# A nanobody against an archaeal HEPN domain, one mutation at a time

The starting design is a 113-residue nanobody that lies along a helical face of an archaeal HEPN domain-containing protein. Its CDR2 covers one end of that face, CDR1 sits over the middle, and CDR3 reaches from the other end to a neighbouring loop. All structures and binding effects here come from computation, and none has been measured in a lab.

Target sequence: MAEIMDFEKCKREHFKKVEPDFDKIKSIIKVAEIRLKAIMQIQKDDETTSIIVEGYYEIIKELLVALLLKNSLKSDNHECLISYFKHNHKNYEYECMIIHQLKNIRNRINYEGILVKMPYLTANEPEFNHIINVLKDLIKVY

Starting nanobody: DVQLQASGGGSVQAGGSLRLSCVASQNLSDDFIVGWYRQVPGSQRERVALIQDTETSYAGSVEGRFTISRDNAKNSIYLQMNNLKPEDSAVYYCRALFLGVYWGQGTQVTVSS

A model of the two together, with the target as the first chain:
Amino acid sequence: MAEIMDFEKCKREHFKKVEPDFDKIKSIIKVAEIRLKAIMQIQKDDETTSIIVEGYYEIIKELLVALLLKNSLKSDNHECLISYFKHNHKNYEYECMIIHQLKNIRNRINYEGILVKMPYLTANEPEFNHIINVLKDLIKVY
Amino acid sequence: DVQLQASGGGSVQAGGSLRLSCVASQNLSDDFIVGWYRQVPGSQRERVALIQDTETSYAGSVEGRFTISRDNAKNSIYLQMNNLKPEDSAVYYCRALFLGVYWGQGTQVTVSS
């Protein structure tokens, strides 16, 4: 089973054309910043790590939604959000690899009740913040 | 708990090749991001090459010269390093990342002019 869906399949089956909405994009970014502030206040330990990791995924996912919306697209398929970013921004292969793993980990937390170890969060939190900044820059309109 | 053992380092003239190997103590699923980092004394470890399932990522300084691969039957990750340059000299570490972070011991690569 492919975990990152082929871009051409996403284009045929999972993208919808929509009109860009600056106010909606700006609101998505603002909510993402509020979520980031909230998860930064959570004490980091082995019990809270999964909540923080889920929070990072939600932030990154919503910024991917905003990136598609800036480009007149919408998708409810999380794999197609990542596939869009990978296809249209090829110099971010490392970032897409991190996002893809984060999506899979979040799914396993939700469906399997796994616990994420604190070293995962410690190793990746700088990368998650880097990705958030990259996405915000790509979404930015003057 | 995953244990990683790196090998294949050594000394080589510029333009030469080396192949690094990293053996894991257990089978690593396709969910793992596995690969290689390197460090010169006094610097932070830097990413060299990563693989997850069939997807790869390379640092710009090694792209086109280095190739990462994995052999799941042997629980092994390989780094083929071609057209080596003196600036590639470093201690190379393998790493596996999924729900935790696991590092191998370093293997020294020395490239002389």

Numbering runs sequentially along each chain and follows no antibody scheme. The binder's Arg47, Leu50, Gln52 and Ser57 gather around the target's Tyr94 and Met97, while its Asp31, Ile33, Leu97 and Phe98 surround the target's Gln101. Further along CDR3, Leu99, Val101 and Tyr102 meet the target from Ile114 to Pro119. Each mutant is compared with the baseline, meaning the best design so far.

## The edges of the site

With T56L introduced, predicted affinity holds steady. The binder's Thr56, in CDR2, only grazes the target's Glu93 and Met97, and leucine does the same. Extra hydrophobic surface probably earns little when it stays so far from the target. Thr56 stays.

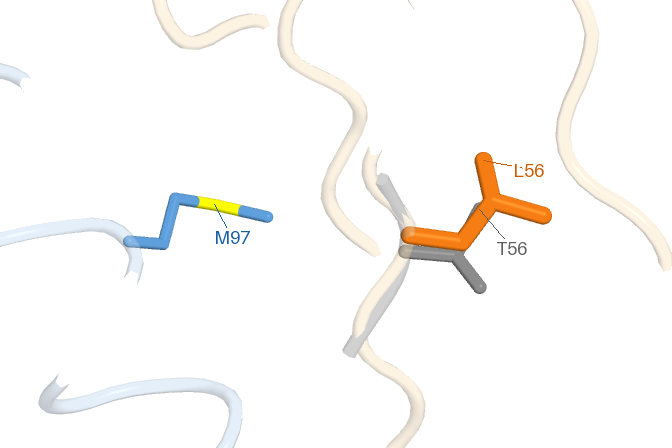
T56L beside the target's Met97, with the old side chain in gray, the new one in orange and target residues in blue. In every panel, a dashed line is a polar contact in that particular model; the text goes by what most predictions agree on, which may be fewer bonds.

D31S is predicted to weaken binding. In CDR1, Asp31 forms a salt bridge with the target's Arg108 and a backbone hydrogen bond to its Gln101. Serine keeps the hydrogen bond but has no charge to offer the arginine, and the binder's Asp30 picks up a contact with the target's Ala2. The missing salt bridge is the likely cost, so the baseline keeps Asp31.

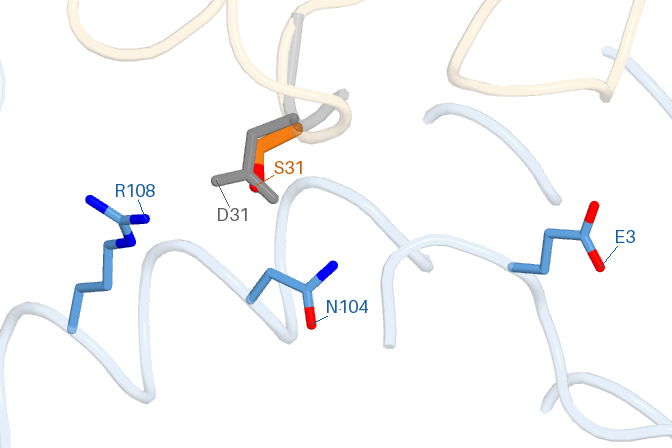
D31S with the target's Glu3, Asn104 and Arg108.

What V101F does to predicted binding is weaken it sharply. The binder's Val101, in CDR3, rests against the target's Pro119, whereas the phenylalanine mutant has no reliable bound arrangement. With no new contacts to inspect, I can only infer that the ring is too large for a spot that suits a compact side chain. Val101 stays.

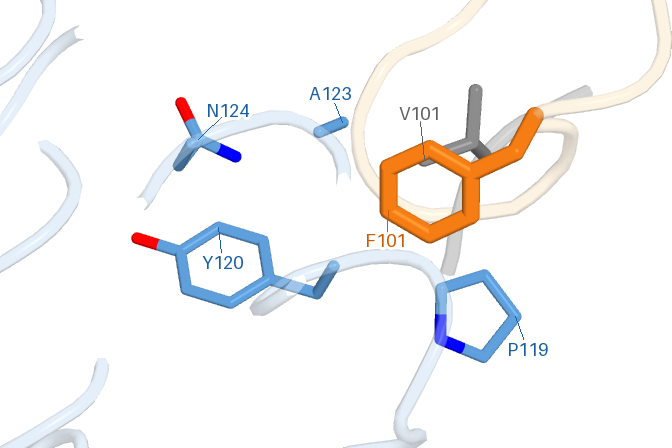
V101F laid onto the earlier design's pose, near the target's Pro119, Tyr120, Ala123 and Asn124.

## CDR2 and the helical face

With L50Y, the binder is expected to bind more weakly than the baseline. Leu50 lies against both Tyr94 and Met97 of the target, but tyrosine keeps only the Tyr94 contact. Elsewhere, the binder's Leu97 gains a contact with the target's Asn124. A flat, rigid ring seems less able than leucine to fit both helix residues at once, and the mutation is dropped.

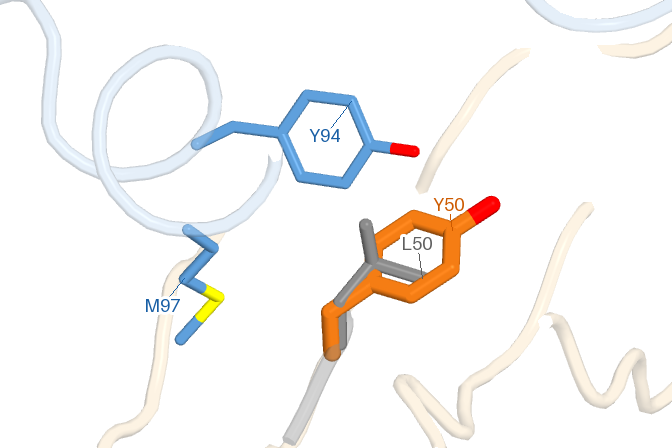
L50Y with the target's Tyr94 and Met97.

Introducing E55D leaves predicted affinity about where it is. The binder's Glu55 makes a salt bridge with the target's Lys86, and aspartate still reaches it despite being one carbon shorter. The pairing apparently tolerates either length. With nothing gained, Glu55 remains.

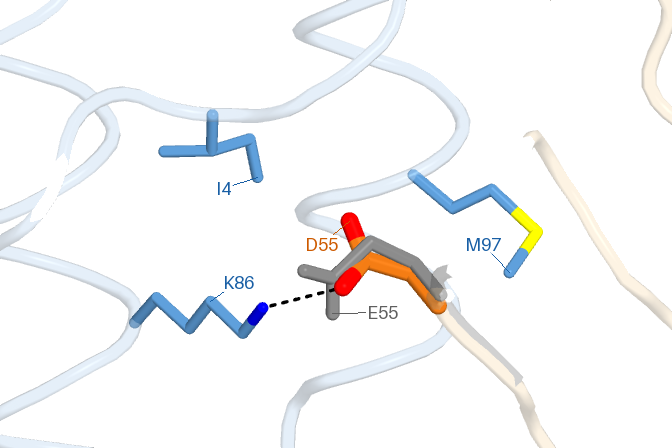
E55D with the target's Ile4, Lys86 and Met97.

## The end of CDR3

For Y102W, predicted binding stays put. The binder's Tyr102 hydrogen-bonds to the target's Lys117, while tryptophan makes no lasting contact with the target. That suggests the hydrogen bond contributes little, at least when another aromatic residue takes its place. The baseline keeps tyrosine.

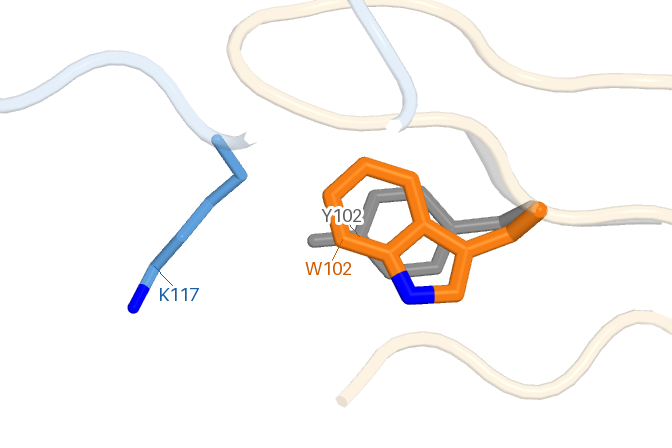
Y102W near the target's Lys117.

When Y102R is introduced, predicted binding is greatly weakened. The mutant has no dependable docked structure to compare with tyrosine's. Losing the hydrogen bond is an unlikely explanation, since tryptophan loses it harmlessly. More plausibly, a positive charge is unwelcome beside the target's Lys117, or the binder needs an aromatic residue to support the base of CDR3. Arginine is not kept.

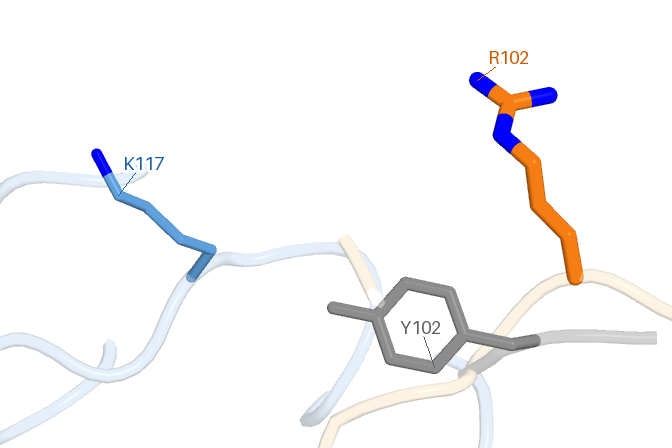
Y102R near the target's Lys117.

## The middle of the helical face

What L50R does to computed binding is weaken it severely. Leucine's contacts with the target's Tyr94 and Met97 give way to a complex that cannot be placed with confidence. Burying a charge against this largely nonpolar patch would cost favorable interactions with water. Together with L50Y, this suggests that position 50 prefers a medium-sized aliphatic residue, and leucine stays.

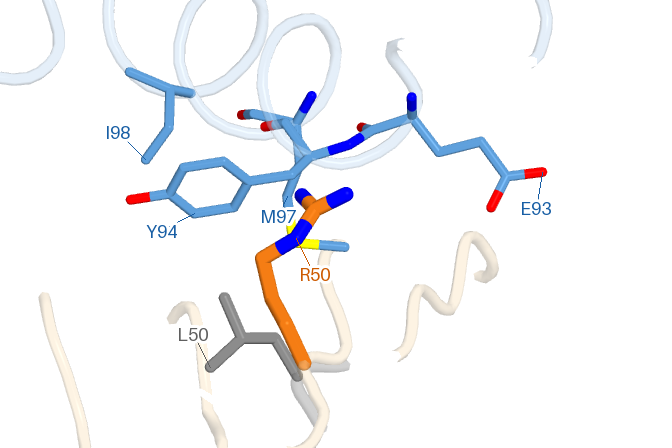
L50R laid onto the earlier design's pose, with the target's Glu93, Tyr94, Met97 and Ile98.

With I33Y introduced, predicted affinity falls steeply. Ile33, in CDR1, nestles against the target's Met97 and Gln101, which are one helical turn apart. The tyrosine mutant yields no trustworthy binding mode, perhaps because the centre of the interface has no room for its ring. The baseline is unchanged.

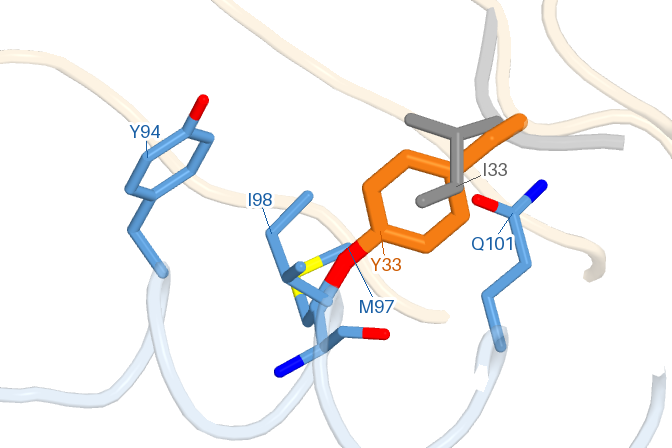
I33Y with the target's Tyr94, Met97, Ile98 and Gln101.

The I33L mutant is modelled as a weaker binder than the baseline. Where isoleucine sits firmly on the target's Met97 and Gln101, leucine only brushes them and Ile98. The binder's Gln52 also loses its contact with Met97. The two side chains are isomers, so shape probably matters as well as size here, with isoleucine's branch near the backbone giving the closer fit. Ile33 stays.

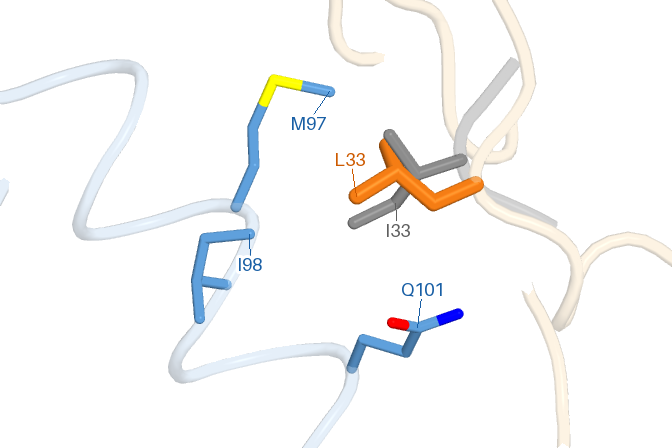
I33L with the target's Met97, Ile98 and Gln101.

Introducing F98L lowers predicted affinity. Phe98, in CDR3, spreads across the target's Gln101, Ile105 and Arg108, while leucine reaches only Gln101. The binder also loses the salt bridge from Asp31 to Arg108 and the hydrogen bond from Tyr102 to Lys117, although its Ser57 gains a contact with Met97. The ring probably both covers the helix and helps hold the arginine where Asp31 can pair with it. Phe98 is retained.

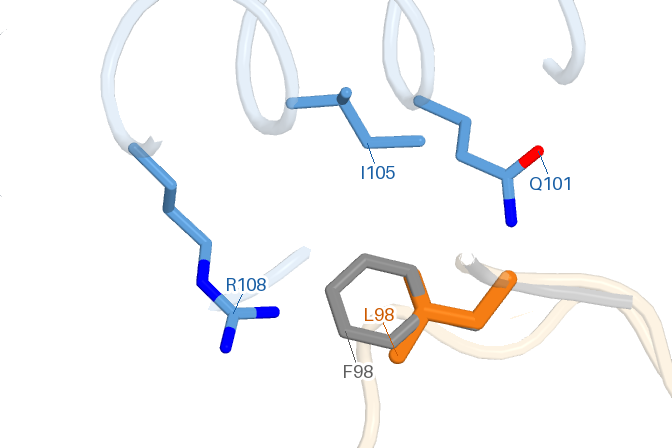
F98L with the target's Gln101, Ile105 and Arg108.

For S57V, predicted binding goes up. Ser57, in CDR2, touches only the target's Tyr94, whereas valine fits against Glu93, Tyr94 and Met97. Its two methyl groups probably bury nonpolar surface that the small, polar serine leaves uncovered. This mutant becomes the baseline.

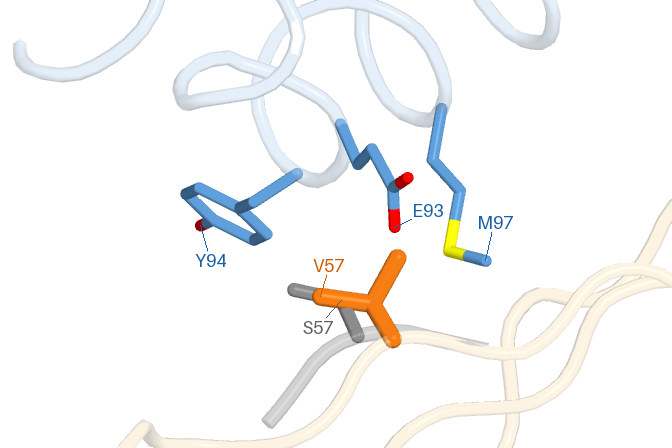
S57V with the target's Glu93, Tyr94 and Met97.

## The loops around the helical face

When T54K is added to the new baseline, predicted binding is essentially unchanged. Thr54, in CDR2, hydrogen-bonds to Glu3 near the target's N-terminus. Lysine leans on Glu3 without forming a salt bridge, and the binder's Asp53 gains a contact with the target's Ala2. This looks like an even trade at the rim, and it shows that opposite charges do not always pair up. Thr54 stays.

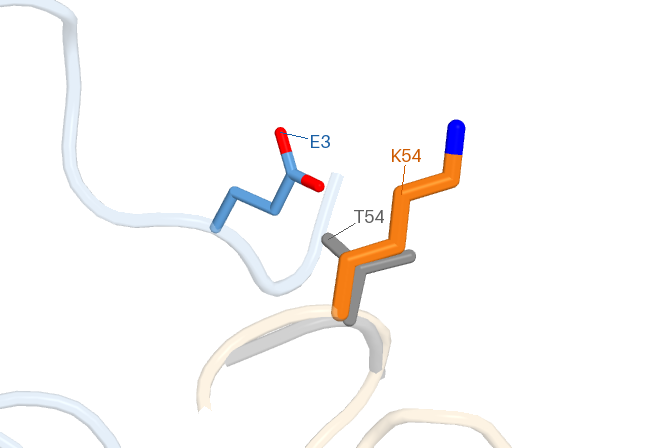
T54K beside the target's Glu3.

What L99Y does to modelled binding is weaken it. Leu99, in CDR3, tucks against the target's Ile105 and Ile114, linking the helix to the loop. Tyrosine loses both contacts and instead makes a backbone-to-backbone hydrogen bond with the target's Tyr120. That bond apparently cannot make up for leucine's fit between two aliphatic side chains, so Leu99 remains.

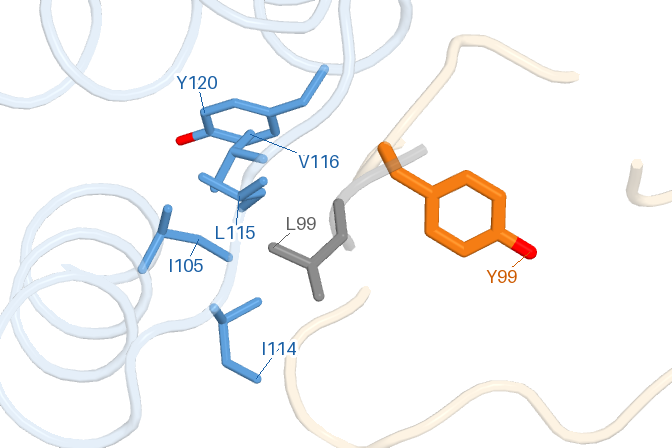
L99Y with the target's Ile105, Ile114, Leu115, Val116 and Tyr120.

With Q52M introduced, predicted affinity rises. Gln52, in CDR2, touches only the target's Met97, while methionine extends over Met97, His100 and Gln101. The neighbours adjust too. The binder's Glu55 trades its salt bridge with Lys86 for hydrogen bonds to His100 and the backbone of Ile4, and its Asp53 no longer sits close to the like-charged Glu3.

A flexible, nonpolar side chain probably follows the helix surface better than an amide does, though the shifts around it may share the credit. Q52M joins S57V in the baseline.

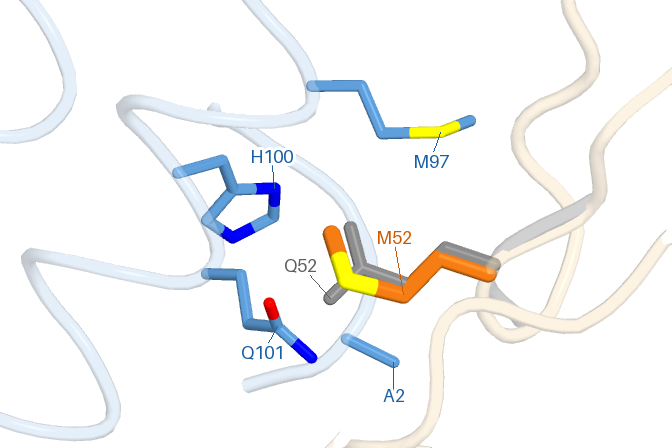
Q52M with the target's Ala2, Met97, His100 and Gln101.

The G100S mutant is predicted to bind more strongly than that baseline. Gly100, in CDR3, hardly reaches the target's Tyr120, whereas serine sits against its Lys117. A small side chain adds contact where glycine has none to give, and it may also make the loop less flexible. The baseline now carries G100S as well.

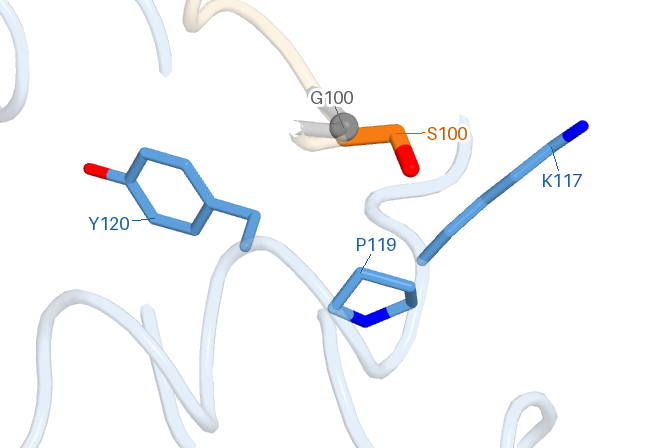
G100S with the target's Lys117, Pro119 and Tyr120.

Introducing V57I keeps predicted affinity about level. Isoleucine at this CDR2 position meets the same target residues as valine, namely Glu93, Tyr94 and Met97. The binder's Glu55 regains its salt bridge with Lys86, with no evident net benefit. Valine seems to cover the patch well enough already, so it stays.

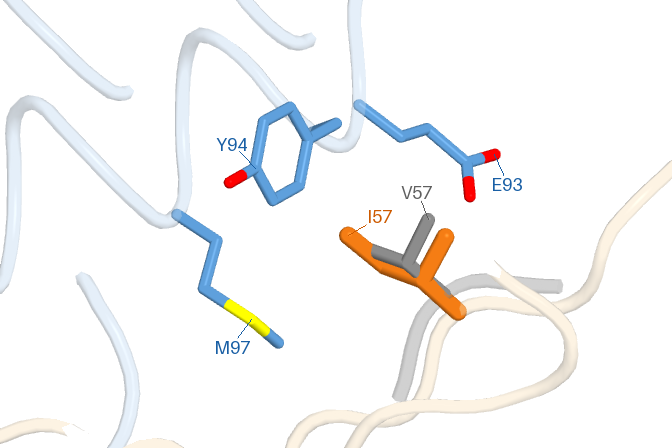
V57I with the target's Glu93, Tyr94 and Met97.

## The whole interface

The best design carries Q52M, S57V and G100S. It is predicted to bind far better than the starting nanobody, and its interface is modelled with confidence.

Final nanobody: DVQLQASGGGSVQAGGSLRLSCVASQNLSDDFIVGWYRQVPGSQRERVALIMDTETVYAGSVEGRFTISRDNAKNSIYLQMNNLKPEDSAVYYCRALFLSVYWGQGTQVTVSS

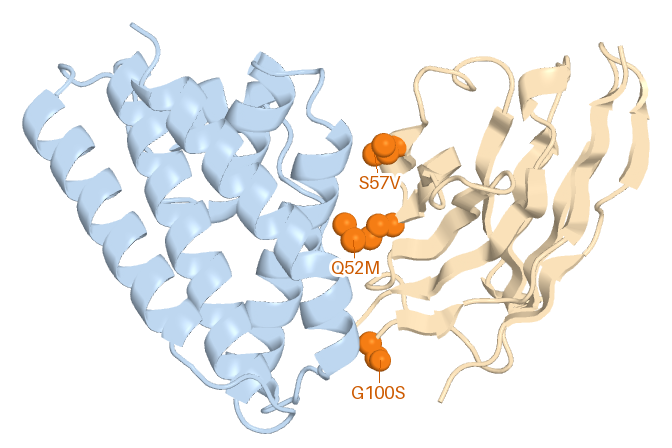
The final complex, with the target in pale blue, the binder in pale orange and the side chains that differ from the start as orange spheres.

The predictions favor close nonpolar coverage of the target's helix from Glu93 to Gln101, especially around Met97. On the binder, that means isoleucine at 33, leucine at 50, methionine at 52, and valine or isoleucine at 57. Further along, they favor the ring of Phe98 over the target's Ile105 and Arg108, with Asp31 supplying a negative charge for that arginine. In the rest of CDR3, they favor Leu99 against the target's Ile105 and Ile114, a small serine at 100 against Lys117, and a compact valine at 101 against Pro119.

Binder positions 54, 55 and 56 tolerate the substitutions tried, and 102 accepts either tyrosine or tryptophan. The predictions argue against aromatic rings at 33, 50, 99 and 101, arginine at 50 or 102, and giving up the charge at 31 or the ring at 98. At position 33, even the swap from isoleucine to leucine is predicted to cost affinity.